User: The target is a type II toxin-antitoxin system RelE/ParE family toxin from the Rhizobium/Agrobacterium group.

Target sequence: MPAKLFWTPKARVDVKSIYIKMREEQPRSSDRYFANIRRKVELLIEHPRLGERHPEVFRTARMLVEAPYVILYEIRPDTDDGPIDTVEIVRVVDGRRDLSALYKT

Starting nanobody, numbered sequentially: QVQLVESGGGLVQPGGSLRLSCAASGFTFKGKIVNWYRQVPGQGLEWVTSILLRNVKLYADSVKGRFTVSRDNPKSTVSLQMNSLKPEDTGVYYCMAVIRRRGIEEHWGQGTQVTVSS

This is the structural model for those sequences.
Amino acid sequence: MPAKLFWTPKARVDVKSIYIKMREEQPRSSDRYFANIRRKVELLIEHPRLGERHPEVFRTARMLVEAPYVILYEIRPDTDDGPIDTVEIVRVVDGRRDLSALYKT
Amino acid sequence: QVQLVESGGGLVQPGGSLRLSCAASGFTFKGKIVNWYRQVPGQGLEWVTSILLRNVKLYADSVKGRFTVSRDNPKSTVSLQMNSLKPEDTGVYYCMAVIRRRGIEEHWGQGTQVTVSS
Repeated sequence: MPAKLFWTPKARVDVKSIYIKMREEQPRSSDRYFANIRRKVELLIEHPRLGERHPEVFRTARMLVEAPYVILYEIRPDTDDGPIDTVEIVRVVDGRRDLSALYKT
Repeated sequence: QVQLVESGGGLVQPGGSLRLSCAASGFTFKGKIVNWYRQVPGQGLEWVTSILLRNVKLYADSVKGRFTVSRDNPKSTVSLQMNSLKPEDTGVYYCMAVIRRRGIEEHWGQGTQVTVSS
């Protein structure tokens, strides 16, 4: 049925850091961005394979986009078919610059 | 040397279209993040769009649905197709590549002027 959704400690820190930065720089937009990120992540409960695989970031990575941010997550079991038990949000990063640091060299 | 050169800017009427190009040299182009920014008169730089590895594309809300970014790895170019142009799209458009060497480096082109006016 619906997958269980979890956030890694690092993903929680990622989101908190983005929120703090946005309230300082663009306070009127900050709530809308977080609502959009949350809504996109909640789609994964019903559609855990919605994000495409991105093994260039890490082997089991899947990615959703909420511009300018990318949401990196994993599903368990890590399969292309069949039921999914969990979705885990691994990172939420700025795709314009910060994602570069996560790619293999 | 890392070099980025924009082209394709010009004067166009509202509702019109332009296609910008960013030609890259001096680094391995495949897989690099390329961004488009614009300098709007009287304002700072505004992010427009990015293209990531595997052609993942990011768009600012103000341009989503009107602009399309694309990459041609054999030609080492990124293109920006701009449709349904508005006067507020007027500005100098810059491409910027993010390169990881010793640290994260940003390399900017010289810019190309886009003017949308009646």

Expert: All structures and binding changes discussed here come from computational prediction, with nothing measured in the lab.

User: What does L53P/K57T/G103R do to the starting nanobody?

Expert: The modelled interaction gets much weaker, and no reliable pose emerges. In the starting design, L53 in CDR2 rests against the target's E56 and Y103, while K57 and G103 make no lasting contact. Proline may remove that packing and strain the loop, though the mutations can't be judged separately.

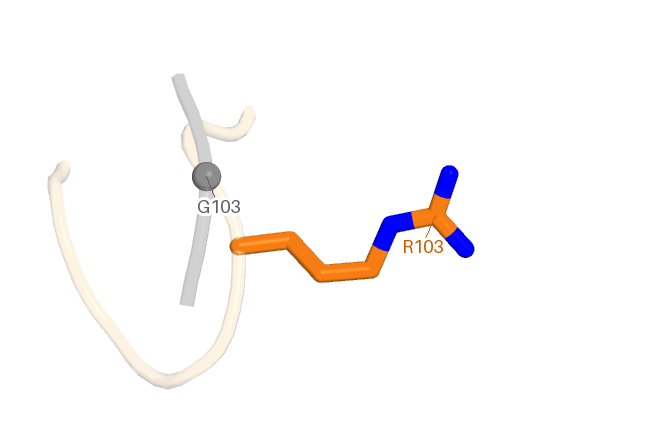
G103R is shown on the earlier pose, with no target residue near enough to draw; close-ups use gray for old side chains, orange for new ones and blue for the target. Dashes in these pictures mark polar contacts in a single prediction; the description keeps to bonds found in a majority of the models.

User: What about V56Q/Y59V/V98L?

Expert: Predicted affinity is far lower, with no dependable pose. V56 in CDR2 sits against the target's M63, a nonpolar contact that glutamine may suit poorly. Y59 only grazes the target's A67, and V98 in CDR3 its R96 and S100. The starting design remains the current lead.

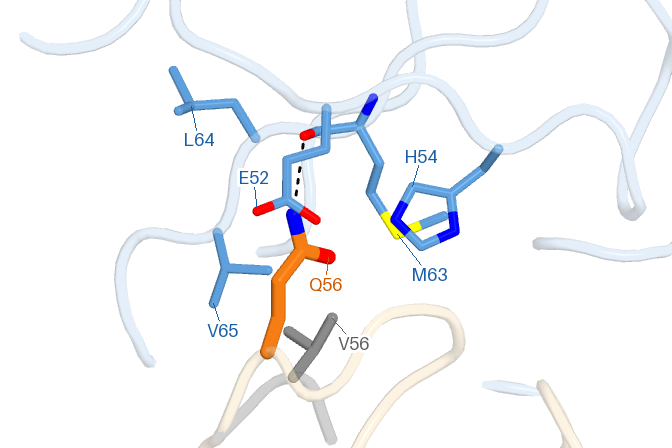
V56Q is shown with the target's E52, H54, M63, L64 and V65.

User: And K30E/S50T/R100S?

Expert: This candidate is predicted to improve binding greatly and becomes the current lead. Position 30 in CDR1 stays off the target, and T50 in CDR2 brushes the target's G95 as well as R96. In CDR3, R100S gives up a hydrogen bond to the backbone of the target's A101. Elsewhere, the binder's L52 gains packing against L99 and its V98 against the target's S100, while its R54 loses packing against H54. Removing a bulky arginine may let the loops settle closer, but no single mutation can take the credit.

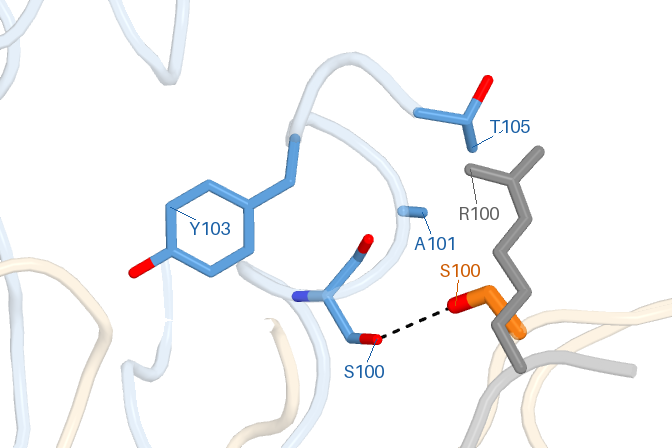
The binder's R100S is shown with the target's S100, A101, Y103 and T105.

User: How does I33F/R54S/Y59L compare with that design?

Expert: The predicted effect is strongly negative, and the binder can't be placed with confidence. I33 in CDR1 nestles among the target's R96, L99, S100 and Y103, where an aromatic ring may not fit. Serine at 54 can't keep arginine's salt bridge to the target's E56. Y59 has only a glancing contact to lose.

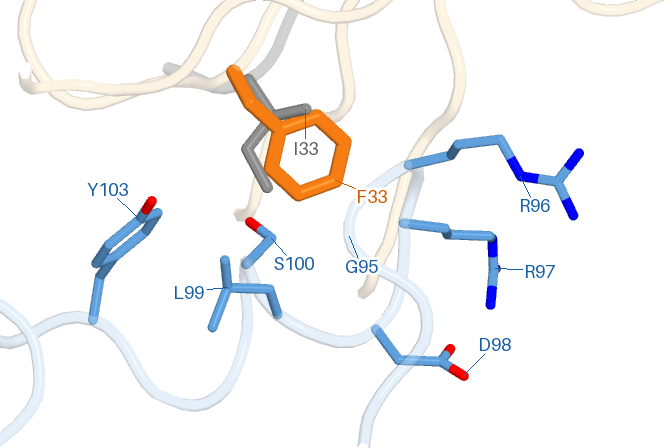
I33F is shown on the earlier pose, with target residues including R96, L99, S100 and Y103.

User: What happens with T50S/L53F/S100R?

Expert: The modelled interaction gets much weaker. Two of these mutations restore starting residues, and both touch the target only lightly. F53 keeps leucine's packing on the target's E56 and Y103 and adds V57 and L99, but loses a backbone hydrogen bond to Y103. The binder's I33, L52 and V98 come away from the target's Y103, L99 and S100, respectively, so the ring's extra contacts may come at its neighbors' expense.

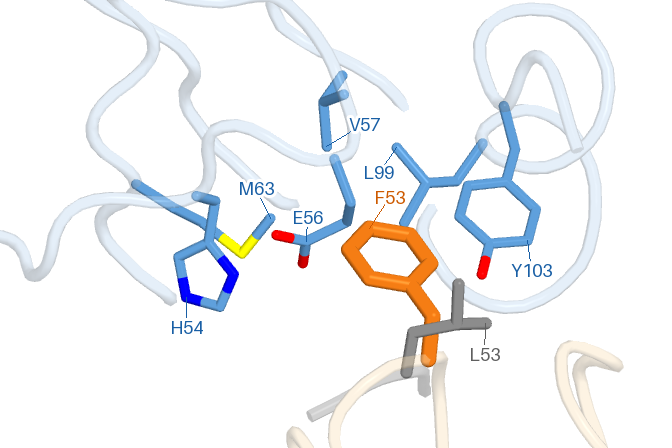
L53F is shown with target residues including E56, V57, L99 and Y103.

User: What does L52T/V98Q/S100Y do?

Expert: It is expected to reduce affinity sharply, leaving no credible pose. The binder's L52 and V98 provide nonpolar packing against the target's L99 and S100, and both become polar. Tyrosine at 100 also adds bulk beside the target's short helix at 98–101. Any of these could be responsible.

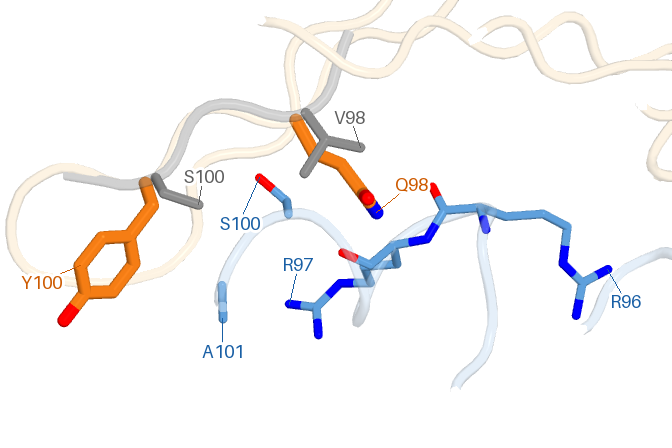
The binder's S100Y and V98Q are shown on the earlier pose, with the target's R96, R97, S100 and A101.

User: And N35D/V98I/S100V?

Expert: Predicted affinity is far lower, and the pose is unresolved. N35 in CDR1 lies against the target's R96 and hydrogen-bonds to its backbone. Aspartate might seem a match for arginine, but it lacks the amide that probably donates this bond. The larger residues at 98 and 100 may also crowd the target's helix.

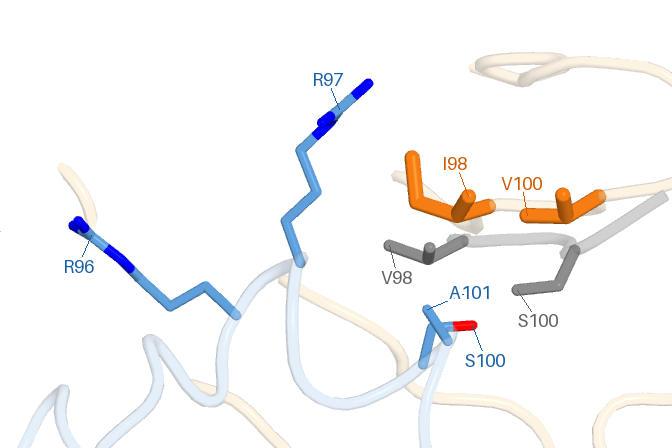
The binder's S100V and V98I are shown on the earlier pose, with the target's R96, R97, S100 and A101.

User: How does L53I/G103R/I104Q fare?

Expert: It is predicted to impair binding. I53 adds the target's L102 to its contacts but loses the backbone hydrogen bond to Y103, and the binder's R103 finds no partner. In CDR3, Q104 trades packing on the target's R97 for contact with D98 and hydrogen bonds to S100 and the L99 backbone. Despite other new contacts, the binder's I33 leaves the target's S100 and Y103, and L52 moves from L99 to L102. The polar gains apparently don't repay that packing.

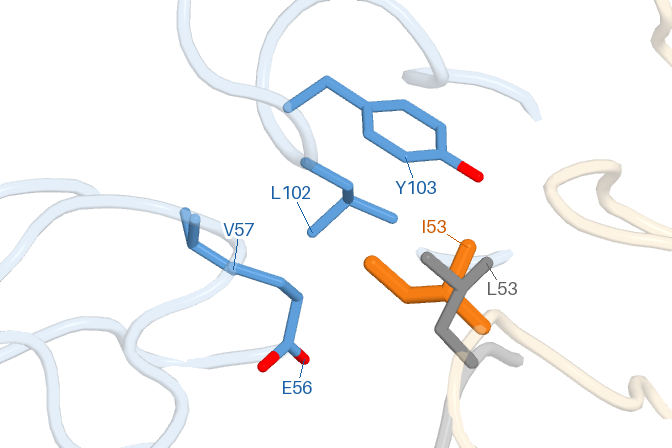
L53I is shown with the target's E56, V57, L102 and Y103.

User: What about Y59S/I99V/I104L?

Expert: The modelled interaction gets stronger, making this the current lead. Where I104 packs only against the target's R97, L104 also covers S100 and A101, perhaps because leucine branches farther from the backbone. S59 grazes the target's A67 as tyrosine does, and V99 picks up a faint contact with the target's S100. Leucine is the likeliest contributor, though it isn't isolated.

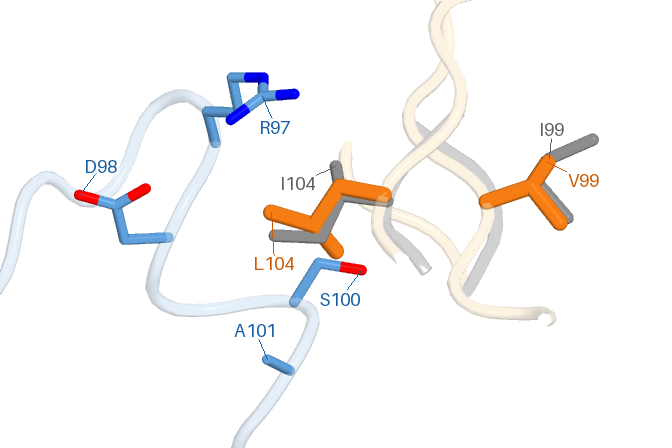
I104L and I99V are shown with the target's R97, D98, S100 and A101.

User: What comes of I33V/L52F/S100R?

Expert: The predicted effect is strongly negative, and the nanobody adopts a different pose. V33 meets the target's E52 in place of the patch around R96 and L99. F52 leaves the target's L99 for its K40, L43, L50 and L64, and R100 forms a salt bridge with the target's E56. Resizing two residues that share L99 may undo the original fit.

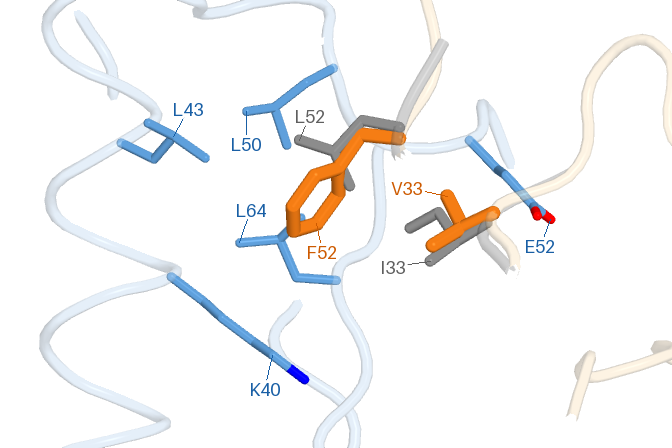
I33V and L52F are shown with the old binder laid onto the new pose, beside the target's K40, L43, L50, E52 and L64.

User: And L53I/V98I/L104E?

Expert: Predicted affinity is much lower, and the pose shifts. E104 loses all of leucine's contacts and forms no lasting salt bridge with the target's R97. I98 keeps the target's R97 but loses its S100. I53 again reaches the target's L102, while I33 and L52 slip as they do in the earlier L53I candidate. Lost nonpolar cover over the helix plausibly explains the drop.

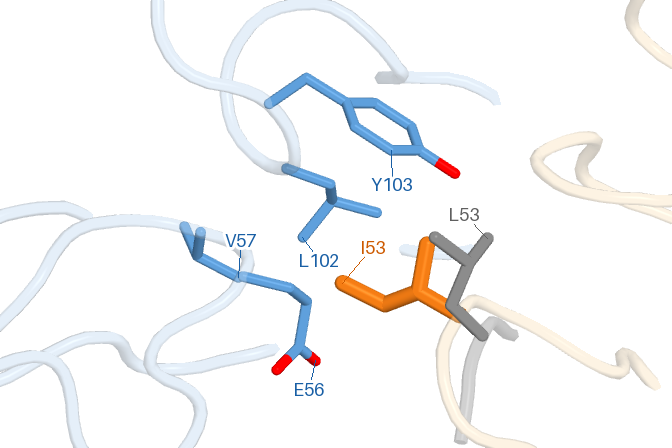
L53I is shown with the target's E56, V57, L102 and Y103.

User: What does L53I/V56Y/L104N do?

Expert: It is expected to reduce affinity substantially. I53 keeps leucine's partners, but Y56 moves from the target's M63 to V65, and N104 has no stable contact. The binder's I33 also loses the target's Y103, and V98 the target's S100. Both CDR2 and CDR3 seem to fit less well.

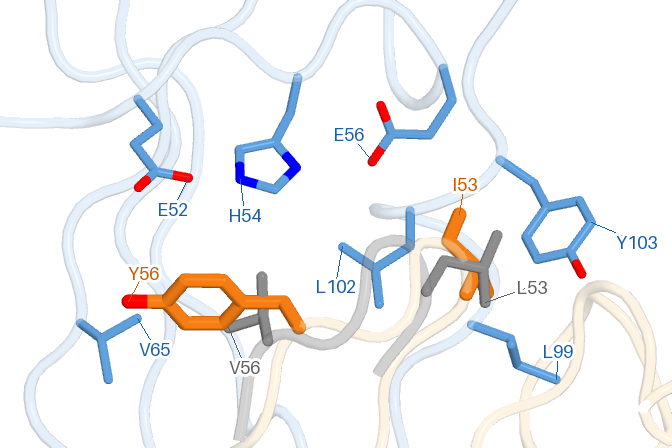
L53I and V56Y are shown with target residues including E56, V65 and Y103.

User: How about T50S/S100R/L104I?

Expert: The modelled interaction gets weaker with these three returns to starting residues. S50 brushes only the target's R96, and R100 hydrogen-bonds to the backbone of the target's Y103. I104 holds just the target's S100, losing R97 and A101, while the binder's L52 loses L99 and its V98 loses R97. Packing again appears to matter more than an added hydrogen bond.

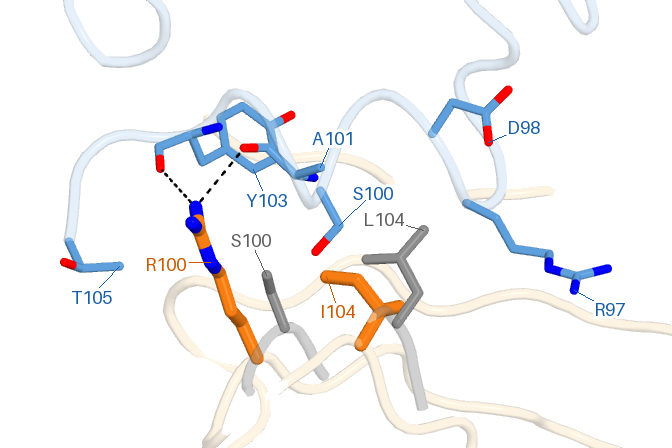
The binder's L104I and S100R are shown with target residues including R97, S100, A101 and Y103.

User: And L53Q/S100A/L104N?

Expert: This is predicted to impair binding severely. Q53 keeps the target's Y103 but loses E56, and A100 has no persistent contact. N104 exchanges leucine's packing for a hydrogen bond to the backbone of the target's R97. T50 settles against the target's R96, but V98 loses the target's S100. The two amides seem to be poor substitutes for leucine.

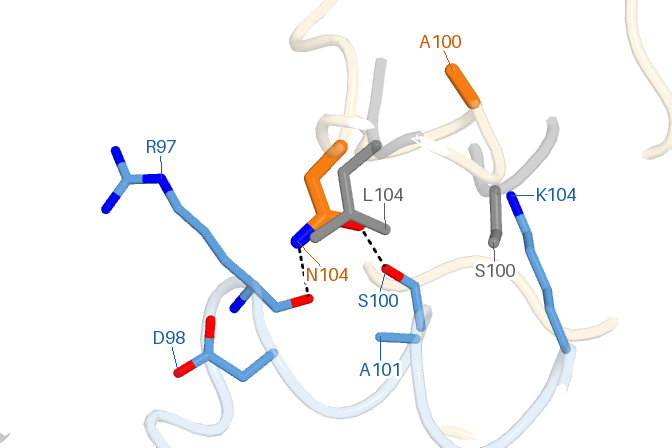
The binder's L104N and S100A are shown with the target's R97, D98, S100, A101 and K104.

User: What happens with T50S/V56I/L104E?

Expert: Predicted affinity is far lower, with a shifted pose. I56 adds the target's H54 to its M63 contact, S50 loses its light touch on G95, and E104 again finds no partner. The binder's R101 gains a backbone hydrogen bond with the target's L99, but I33 loses the target's S100 and Y103, and L52 slides from L99 to L102. Both L104E candidates shift, suggesting that leucine helps anchor the pose.

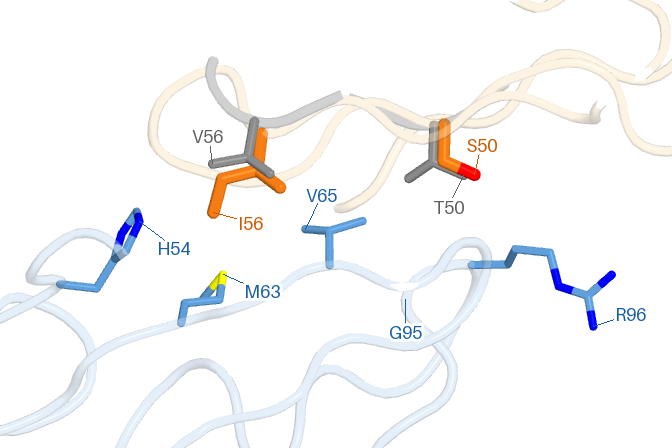
V56I and T50S are shown with the target's H54, M63, V65, G95 and R96.

User: What about N35L/R54K/S100R?

Expert: The predicted effect is strongly negative, with no trustworthy pose. Leucine's side chain can't make N35's hydrogen bond to the target's R96 backbone. Lysine keeps the charge at 54 but may not reproduce arginine's geometry against the target's E56, and R100 restores bulk near the helix. Their shares of the loss are unknown.

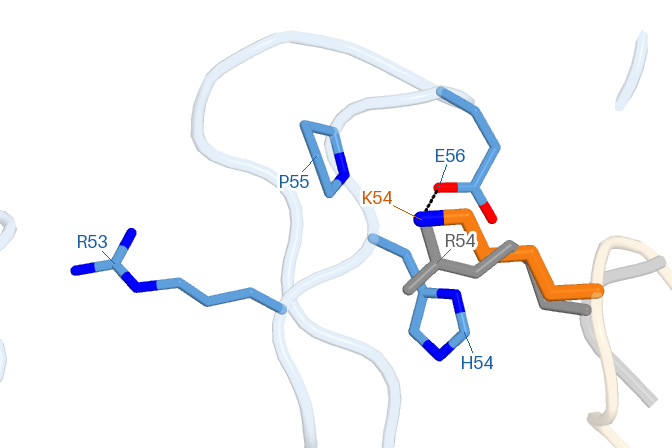
R54K is shown with the target's R53, H54, P55 and E56.

User: Which design is best overall, and what does this target want?

Expert: The current lead, carrying K30E/S50T/Y59S/I99V/R100S/I104L, has a confidently modelled interface and far higher predicted affinity than the start.

Final sequence: QVQLVESGGGLVQPGGSLRLSCAASGFTFEGKIVNWYRQVPGQGLEWVTTILLRNVKLSADSVKGRFTVSRDNPKSTVSLQMNSLKPEDTGVYYCMAVVSRRGLEEHWGQGTQVTVSS

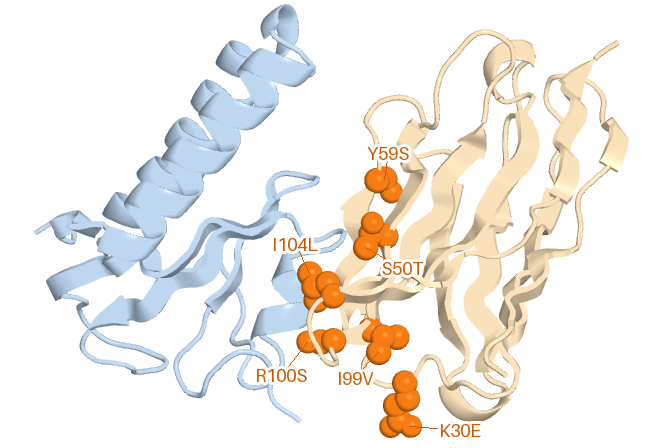
The final complex is shown with the target in pale blue, the binder in pale orange and side chains that differ from the start as orange spheres.

The predictions favor close aliphatic packing over the target's stretch from R96 to Y103. The binder's I33 sits at its center, L52 meets L99, L53 spans E56 and Y103, and V98 and L104 cover R97 and S100, with L104 also reaching A101. Alongside, the binder's V56, L58 and framework W47 cover the target's M63, V65 and P68.

The favored polar contacts are an amide at binder position 35 for the target's R96 backbone, arginine at 54 for its E56, and glutamate at 106 for its R97. Serine at binder position 100 and threonine at 50 accompany the largest predicted gain.

The predictions disfavor polar or charged residues at binder position 104, bulk at 100, and replacing I33, N35, L52, L53, R54, V56 or V98, even conservatively. Because every candidate combines mutations, these preferences are inferred, but the pattern favors preserving the nonpolar fit over trading it for extra hydrogen bonds.